# Tuning an antibody against HigA

The target is a bacterial addiction module antidote protein of the HigA family.

Target sequence: MQMFDPPHPGEILKEMYLKPLNISVTAFAENIGVRRATVSSLINKKSSITPMMAVRLGKALKTTPDLWLGLQMEYDLWQIKQETRNNKAIENINTLIA

Starting antibody Fv, with its heavy chain (HC) and light chain (LC) each numbered sequentially: VH: QVQLQESGPGLVKPSETLSLTCTVSGYSITSDGSWNWIRQPFGKGLEWMGYINYNGNTRFNPSLKNRVTISRDTSKNQFSLKLSSVTAADTAVYYCARDKSSGALGYWGQGTTVTVSS VL: DIQMTQSPSSLSASVGDRVTITCRASQDIMFFLNWYQQKPGKAPKLLIYYADVLESGVPSRFSGSGSGTDYTFTISSLQPEDIATYFCQQVFFHPPTFGGGTKLEIK

Folding the sequences together gives this model.
Amino acid sequence: MQMFDPPHPGEILKEMYLKPLNISVTAFAENIGVRRATVSSLINKKSSITPMMAVRLGKALKTTPDLWLGLQMEYDLWQIKQETRNNKAIENINTLIA
Amino acid sequence: QVQLQESGPGLVKPSETLSLTCTVSGYSITSDGSWNWIRQPFGKGLEWMGYINYNGNTRFNPSLKNRVTISRDTSKNQFSLKLSSVTAADTAVYYCARDKSSGALGYWGQGTTVTVSS
Amino acid sequence: DIQMTQSPSSLSASVGDRVTITCRASQDIMFFLNWYQQKPGKAPKLLIYYADVLESGVPSRFSGSGSGTDYTFTISSLQPEDIATYFCQQVFFHPPTFGGGTKLEIK
Repeated sequence: MQMFDPPHPGEILKEMYLKPLNISVTAFAENIGVRRATVSSLINKKSSITPMMAVRLGKALKTTPDLWLGLQMEYDLWQIKQETRNNKAIENINTLIA
Repeated sequence: QVQLQESGPGLVKPSETLSLTCTVSGYSITSDGSWNWIRQPFGKGLEWMGYINYNGNTRFNPSLKNRVTISRDTSKNQFSLKLSSVTAADTAVYYCARDKSSGALGYWGQGTTVTVSS
Repeated sequence: DIQMTQSPSSLSASVGDRVTITCRASQDIMFFLNWYQQKPGKAPKLLIYYADVLESGVPSRFSGSGSGTDYTFTISSLQPEDIATYFCQQVFFHPPTFGGGTKLEIK
């Protein structure tokens, strides 16, 4: 069974965490030690969660870093499946393990 | 601000193709979001039929067994449903809808009733 | 497909009552659960998404909770305008699936 449409992790951050906490992007960025633009880019789905960002988010929001990296992984794999130009290259790879 | 309106014939003969169009105003269907078709037989629950995304990719409910096609006309800001080989079981109210977030349908048309009858 | 078992199928309550509706998913859906209100002759209206996030403009008497396979929708103090059928929907697994609905009436 496969996920429907994995959301970008930035949407989860915005909708499930920042919105209920009623915290500004600026205040959140200061708390986690990054520039406002970094948080803004993430919640606007313009950038990916890095391992360091996952650690920062895990600390600030009392989650595991694994939550954020997992969301990013599901989103990225979904995006690959949506890009038809990647399918041909993958189909040409030989399976080497029996 | 985003408004959706379904249009199409209310009566379709068995074995023919049901064809509906959703006209979207206040937002471009190529900017963002998924553009969905949902149906509801009278007195029954809701069934997600499929969508076309802002980038033109489609996804369909496997229960409809390849009878469903969803397409768009970006110049008219419209997306459309075709359901082939209809039977009485396809009689329902049909809704078009746009998501608010992944799969959460925040914007709906008013619905249009399609009856399959000879 | 993920089965969404919604209960009760119908419910009668008085104005001011606390109303609780439940949905059970056949597998863990990770909070990817929406609640809709549908009044007779109208399209569904999204009330809650991600299990507990209220849609803009939705009165605070509506709330959602739950995790894993078990989710709950609550109206803290029932109002006359809340007469409707309520649906849950999972959106974690493809295809998205809806519960059978709960018809809520005022006695």

Every structure and every effect on binding described here is a computer prediction, not a measurement.

## Aromatic side chains across the binding face

The pair LC Y49V and LC Y50I is predicted to be highly detrimental to binding. In the parent, the best design so far, framework residue LC Y49 hydrogen-bonds to target E15 and K19, while LC Y50 in CDR-L2 bonds to target E11 and lies against I12, E15 and M16. Valine and isoleucine cannot make those bonds, which may be why the variant finds no reliable binding position.

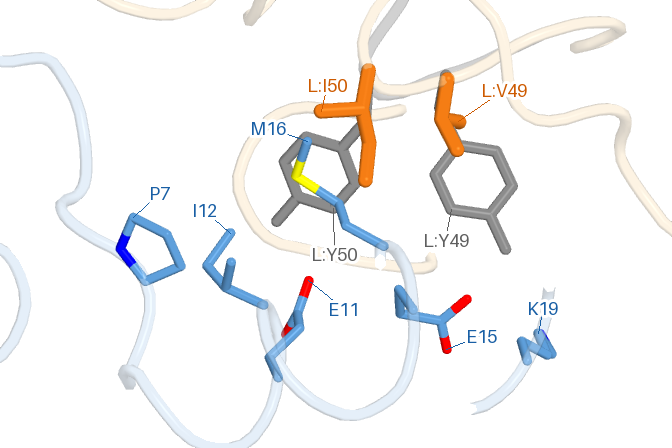
LC Y49V and Y50I laid onto the parent's pose, with old side chains gray, new ones orange, and target E11, I12, E15, M16 and K19 blue. The close-ups each come from a single predicted structure, whose polar contacts are dashed; a bond that most other predictions lack is treated as absent in the text.

With LC F92E, the antibody is expected to bind far less readily. This CDR-L3 phenylalanine rests on target M3 and shares a backbone hydrogen bond with target F4. The variant's placement is uncertain, but a charged glutamate seems a poor neighbor for a greasy methionine.

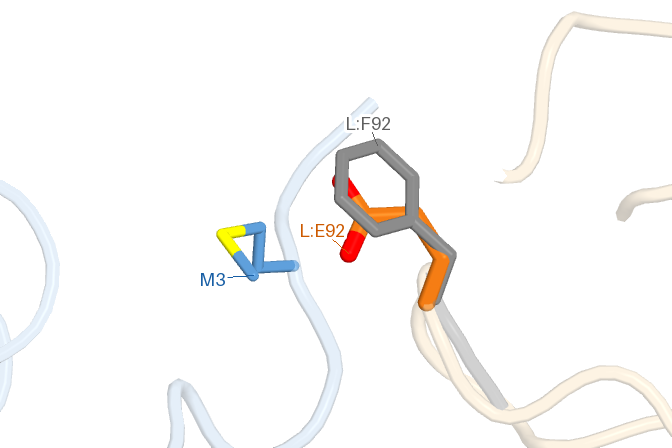
LC F92E overlaid on the parent's pose beside target M3.

Here's the deal with HC Y51P plus HC N57F: modelled binding is much worse. In CDR-H2, HC Y51 covers target F4 and D5 and hydrogen-bonds to D5, while HC N57 bonds to target Q82. Both polar side chains disappear, and proline may also distort the backbone. Either replacement could be responsible.

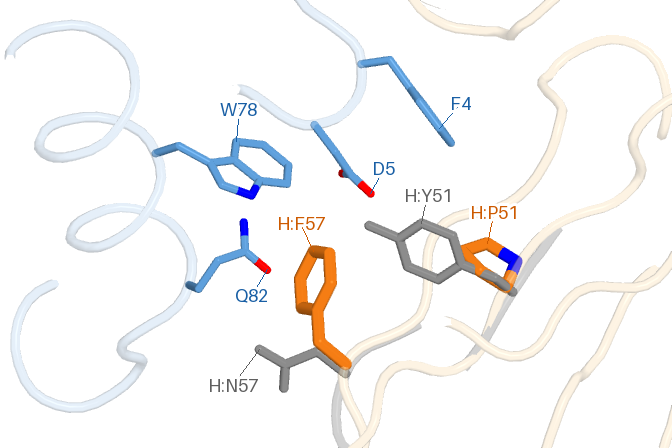
HC Y51P and N57F overlaid on the parent's pose near target F4, D5, W78 and Q82.

Combining LC F32N with LC V91A raises a flag for a large predicted affinity loss. LC F32 in CDR-L1 sits against target P7, whereas LC V91 in CDR-L3 only grazes target F4. Aromatic rings pair well with proline, so losing the ring is a plausible cause, though the replacements are not tested separately.

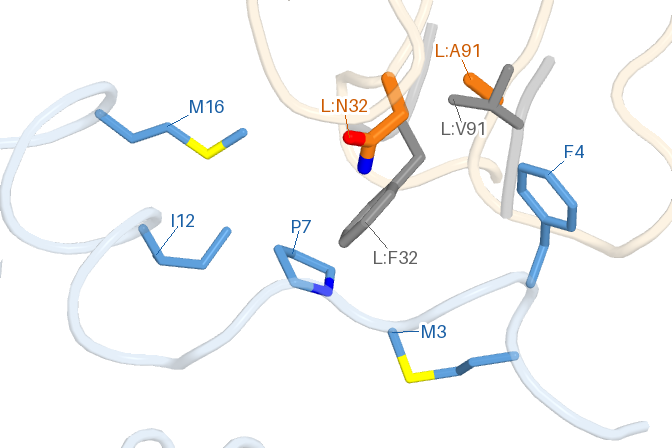
LC F32N and V91A with target M3, F4, P7, I12 and M16.

If LC F31P is engineered in, the target should find an essentially unchanged partner, by prediction. Proline keeps this CDR-L1 position in contact with target M16, suggesting that a smaller nonpolar ring suffices in this parent. Elsewhere, HC N57 gains packing on target R85 and HC R59 loses its bond to the target F4 backbone. The replacement is not kept.

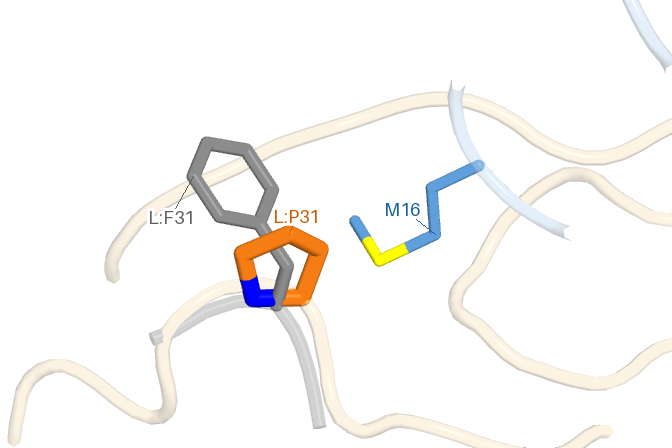
LC F31P next to target M16.

The computed effect of LC Y49N on affinity is detrimental. Tyrosine reaches E15 and K19 on a target helix and also lies against E15. Asparagine can form hydrogen bonds too, but is probably too short to span the gap; no dependable structure emerges to check this.

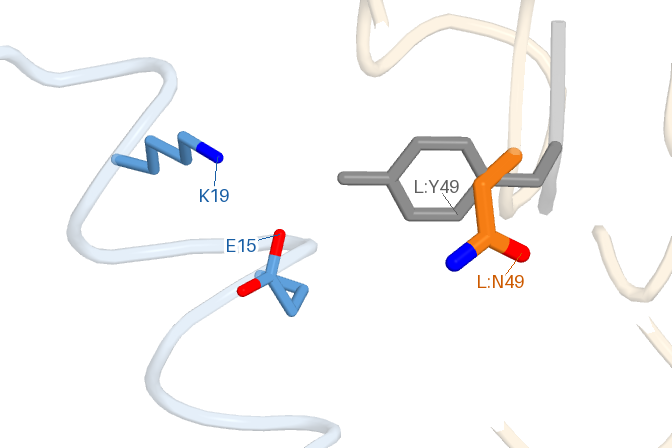
LC Y49N with target E15 and K19.

For predicted binding, LC Y50H is strongly detrimental. Histidine is still aromatic and polar, yet the variant does not settle convincingly on the target. Its smaller ring may be unable to cover target I12, E15 and M16 while also reaching E11, as tyrosine does.

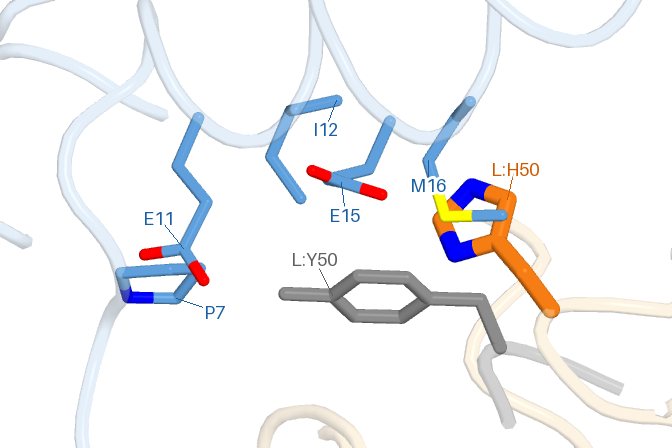
LC Y50H among target P7, E11, I12, E15 and M16.

## The target's N-terminal loop and neighboring helix

Carrying HC R59V and LC F32W, the antibody is predicted to bind far less readily. HC R59 in CDR-H2 bonds to the backbone of target M3 and F4, forms a salt bridge with D5 and leans on W78. Valine cannot supply those polar contacts, and tryptophan may crowd the spot where LC F32 meets target P7. Their shares of the loss are unknown.

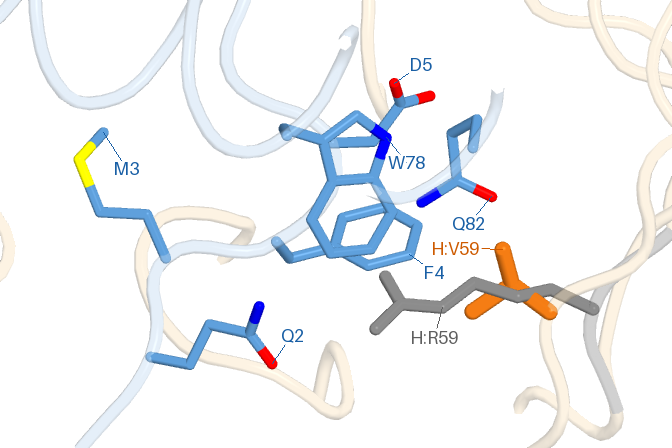
HC R59V with target Q2, M3, F4, D5, W78 and Q82.

The story with HC S102G is much worse modelled binding. This CDR-H3 serine hydrogen-bonds to the backbone of target D5. Glycine has no hydroxyl and makes a loop more flexible, and either change could explain why the variant cannot be placed reliably.

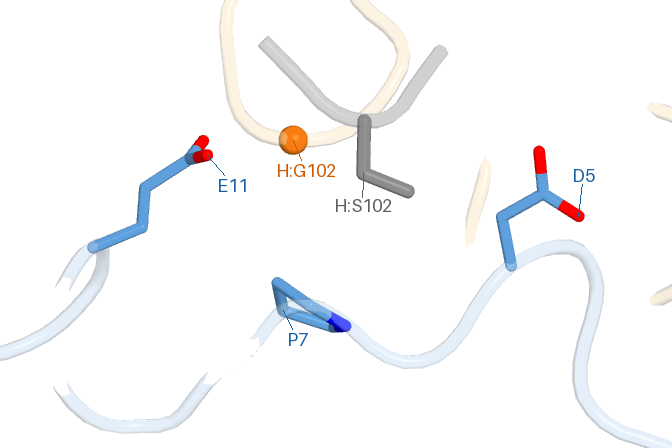
HC S102G overlaid on the parent's pose near target D5, P7 and E11.

LC Y50L is flagged for a steep drop in predicted affinity. Leucine is hydrophobic enough for target I12 and M16, but has neither a flat ring nor a hydroxyl for target E11. Together with the histidine result, this suggests that the position needs tyrosine's combination of breadth and polar reach.

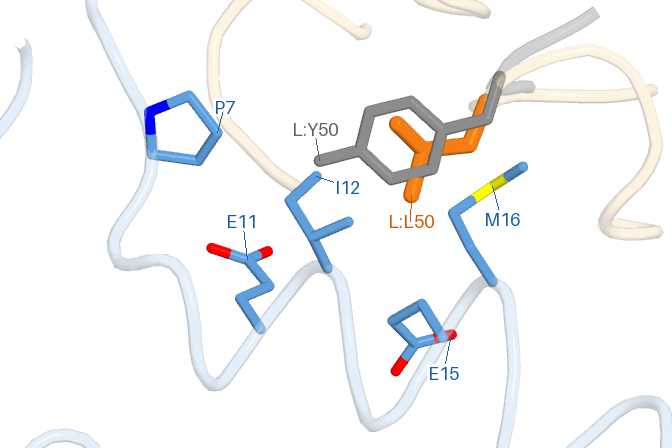
LC Y50L among target P7, E11, I12, E15 and M16.

Build in LC D52R, and the target is predicted to find a far tighter partner. The CDR-L2 aspartate has no lasting target contact, whereas arginine reaches out to hydrogen-bond with the backbone of target M16. A positive charge may also suit a helix bearing target E11 and E15.

Packing spreads elsewhere too: HC S102 meets target P7, LC M30 meets target L71 and LC F31 meets target I12, although HC R59 loses its bond to the target F4 backbone. This variant replaces the starting design as the parent.

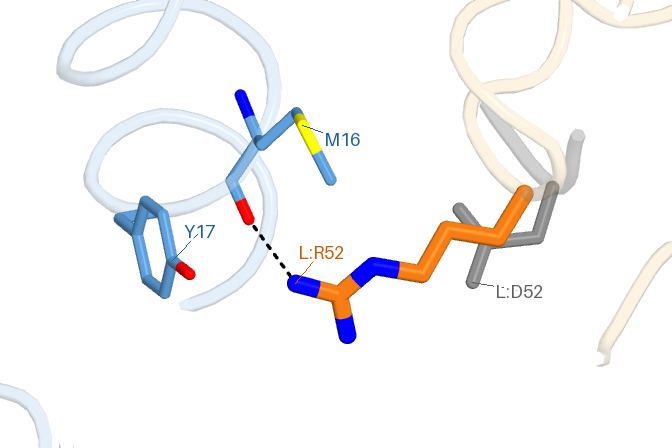
LC D52R beside target M16 and Y17.

## Hydrophobic patches and their polar edges

The expected effect of LC P96D on affinity is severely detrimental. The CDR-L3 proline nestles against target F4, while aspartate holds no stable contact and is probably unwelcome beside that ring. HC R59 now touches target F4 but gives up its bond to Q2 and salt bridge with D5, and HC Y51 loses packing on target D5.

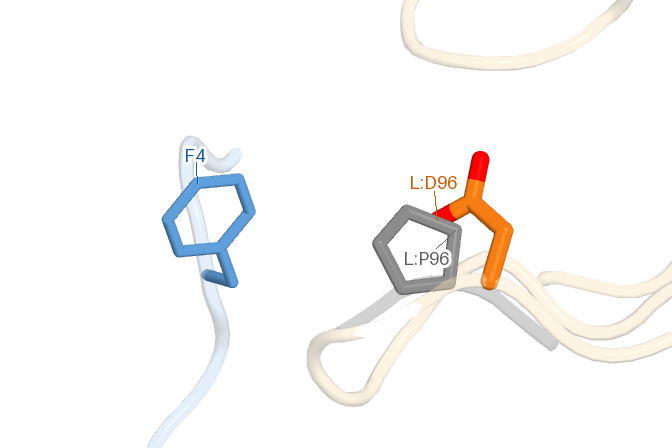
LC P96D beside target F4.

For binding, LC F31I is computed to be very detrimental. In this parent, phenylalanine spans target I12, M16 and L67. Isoleucine retains only M16, and LC M30 loses target L71. Proline was tolerated here when the ring touched only target M16, so the ring may matter more once it serves a wider patch.

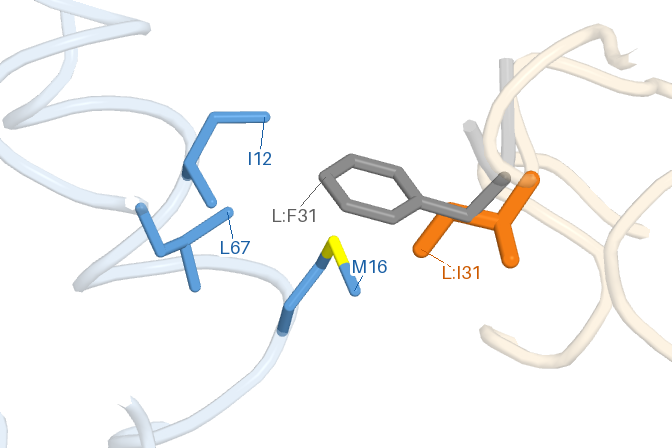
LC F31I with target I12, M16 and L67.

Given HC S101T and HC S102I, the antibody is expected to bind less readily. HC position 101 only brushes target E11 either way. Isoleucine lies against target F4, D5 and P7 but lacks serine's bond to the D5 backbone. HC N57 gains a bond to target R85, while LC M30, F32 and V53 lose packing on target L71, M3 and M16, respectively. The added contacts apparently fail to repay these losses.

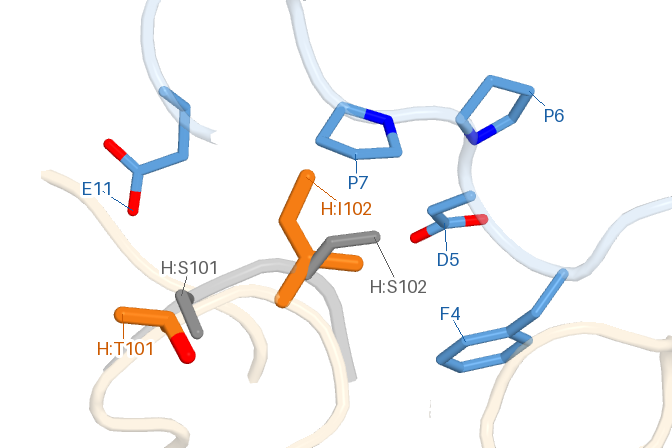
HC S101T and S102I with target F4, D5, P6, P7 and E11.

Here's how HC N55D plays out: predicted binding is worse. The CDR-H2 asparagine only skims target Q82, and aspartate makes no consistent contact, which explains little. The cost may be indirect. HC R59 trades its bond to target Q2 and salt bridge with D5 for packing on F4, and HC Y51 loses packing on target D5, though HC S101 gains a bond to target E11.

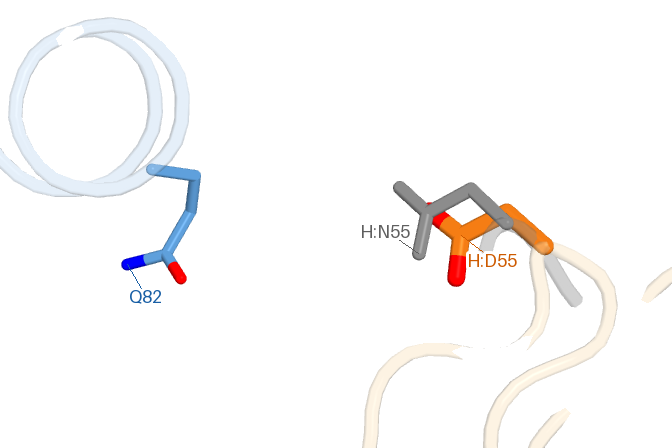
HC N55D near target Q82.

## Around target M3 and F4

HC R59S with LC F93Y earns a flag for a predicted affinity gain. Serine gives up arginine's contacts with target Q2, D5 and W78 and sits against F4. In CDR-L3, phenylalanine's packing on target M1 gives way to tyrosine's light touch on Q2 and F4.

The HC T58 backbone gains a bond to target R85 and HC S101 bonds to target E11, while LC H94 loses its backbone bond with target Q2. The interface may be settling into a better overall fit, but neither replacement can take sole credit. Both join the parent.

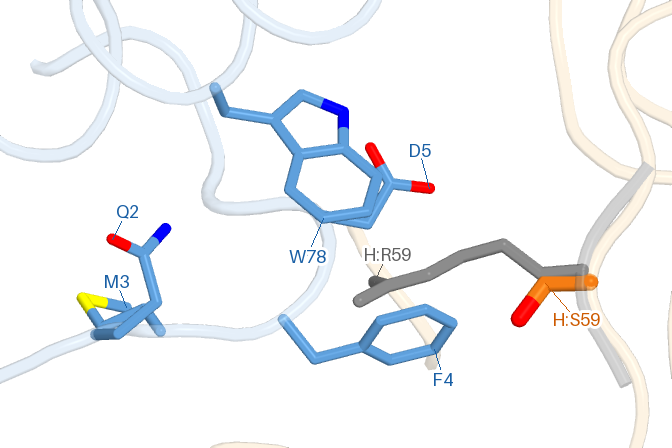
HC R59S with target Q2, M3, F4, D5 and W78.

If HC S102V and LC F32V go in, the target is expected to find a much looser partner. The serine bonds to the target D5 backbone and touches P7, and the phenylalanine now reaches target M3, P7, I12 and L71. Valine offers neither a hydroxyl nor a broad ring, which may be why no trustworthy complex emerges.

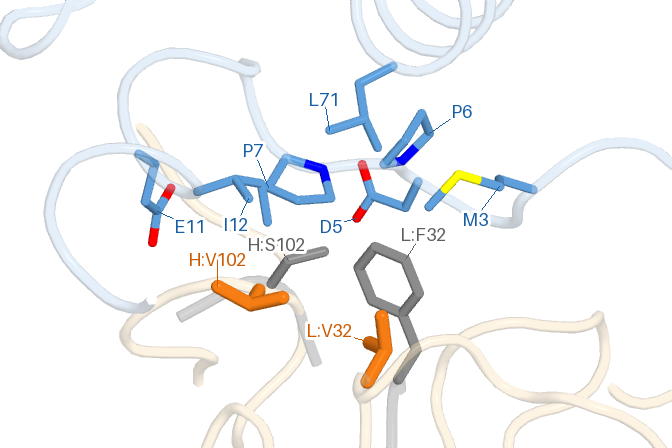
HC S102V and LC F32V with target M3, D5, P7, I12 and L71.

The predicted effect of LC F92A on affinity is beneficial. Alanine drops the ring's contact with target M3 but keeps the backbone bond to F4. LC M30 now meets target M3, LC Y93 rests on target Q2 and LC Y50 bonds to target E11, while HC Y51 loses packing on target D5. Glutamate's earlier failure may therefore reflect its charge more than the missing ring, although the parents differ. Alanine is carried forward.

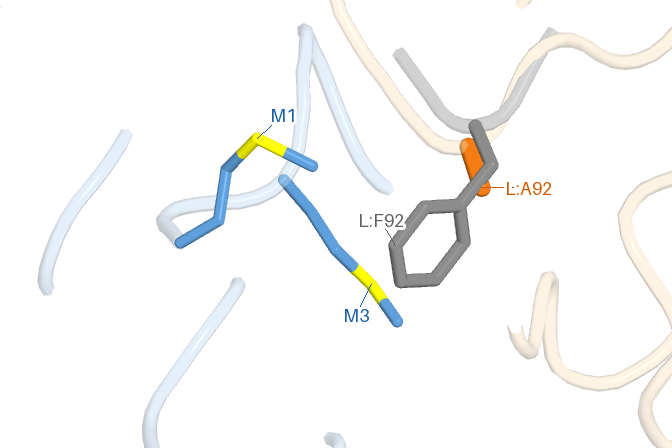
LC F92A near target M1 and M3.

## The whole interface

The best design combines LC D52R, HC R59S, LC F93Y and LC F92A. Its interface is modelled with confidence, and it is predicted to bind far better than the start.

Final sequence: VH: QVQLQESGPGLVKPSETLSLTCTVSGYSITSDGSWNWIRQPFGKGLEWMGYINYNGNTSFNPSLKNRVTISRDTSKNQFSLKLSSVTAADTAVYYCARDKSSGALGYWGQGTTVTVSS VL: DIQMTQSPSSLSASVGDRVTITCRASQDIMFFLNWYQQKPGKAPKLLIYYARVLESGVPSRFSGSGSGTDYTFTISSLQPEDIATYFCQQVAYHPPTFGGGTKLEIK

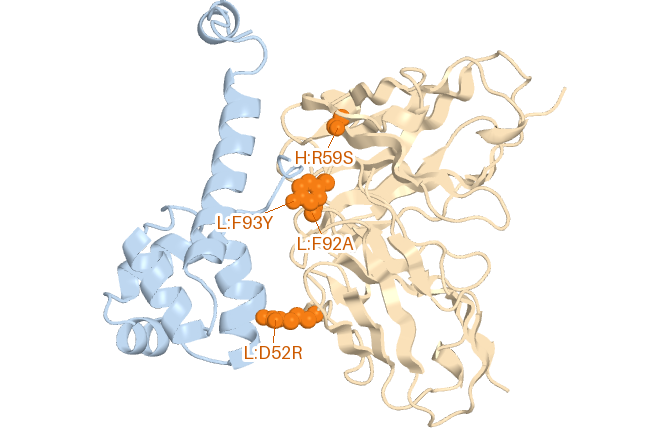
The final complex, with the target pale blue, the binder pale orange and side chains that differ from the start as orange spheres.

Along the target's N-terminal loop, the predictions favor enclosing target F4 with HC W48, Y51 and S59 and LC H94 and P96. They prefer serine at HC 102, with phenylalanine retained at LC 32, both beside target P7. LC 92 can be small and nonpolar, since its backbone makes the bond, and the HC R59 salt bridge is dispensable, at least with HC S59 and LC Y93 together.

On the helix from target E11 to K19, they favor tyrosines at LC 49 and 50 and an arginine at LC 52 that reaches the target M16 backbone. With that arginine present, a broad ring at LC 31 is preferred to isoleucine. They argue against shrinking those tyrosines, removing the HC 102 hydroxyl, or placing acidic side chains at LC 52, LC 92, LC 96 or HC 55.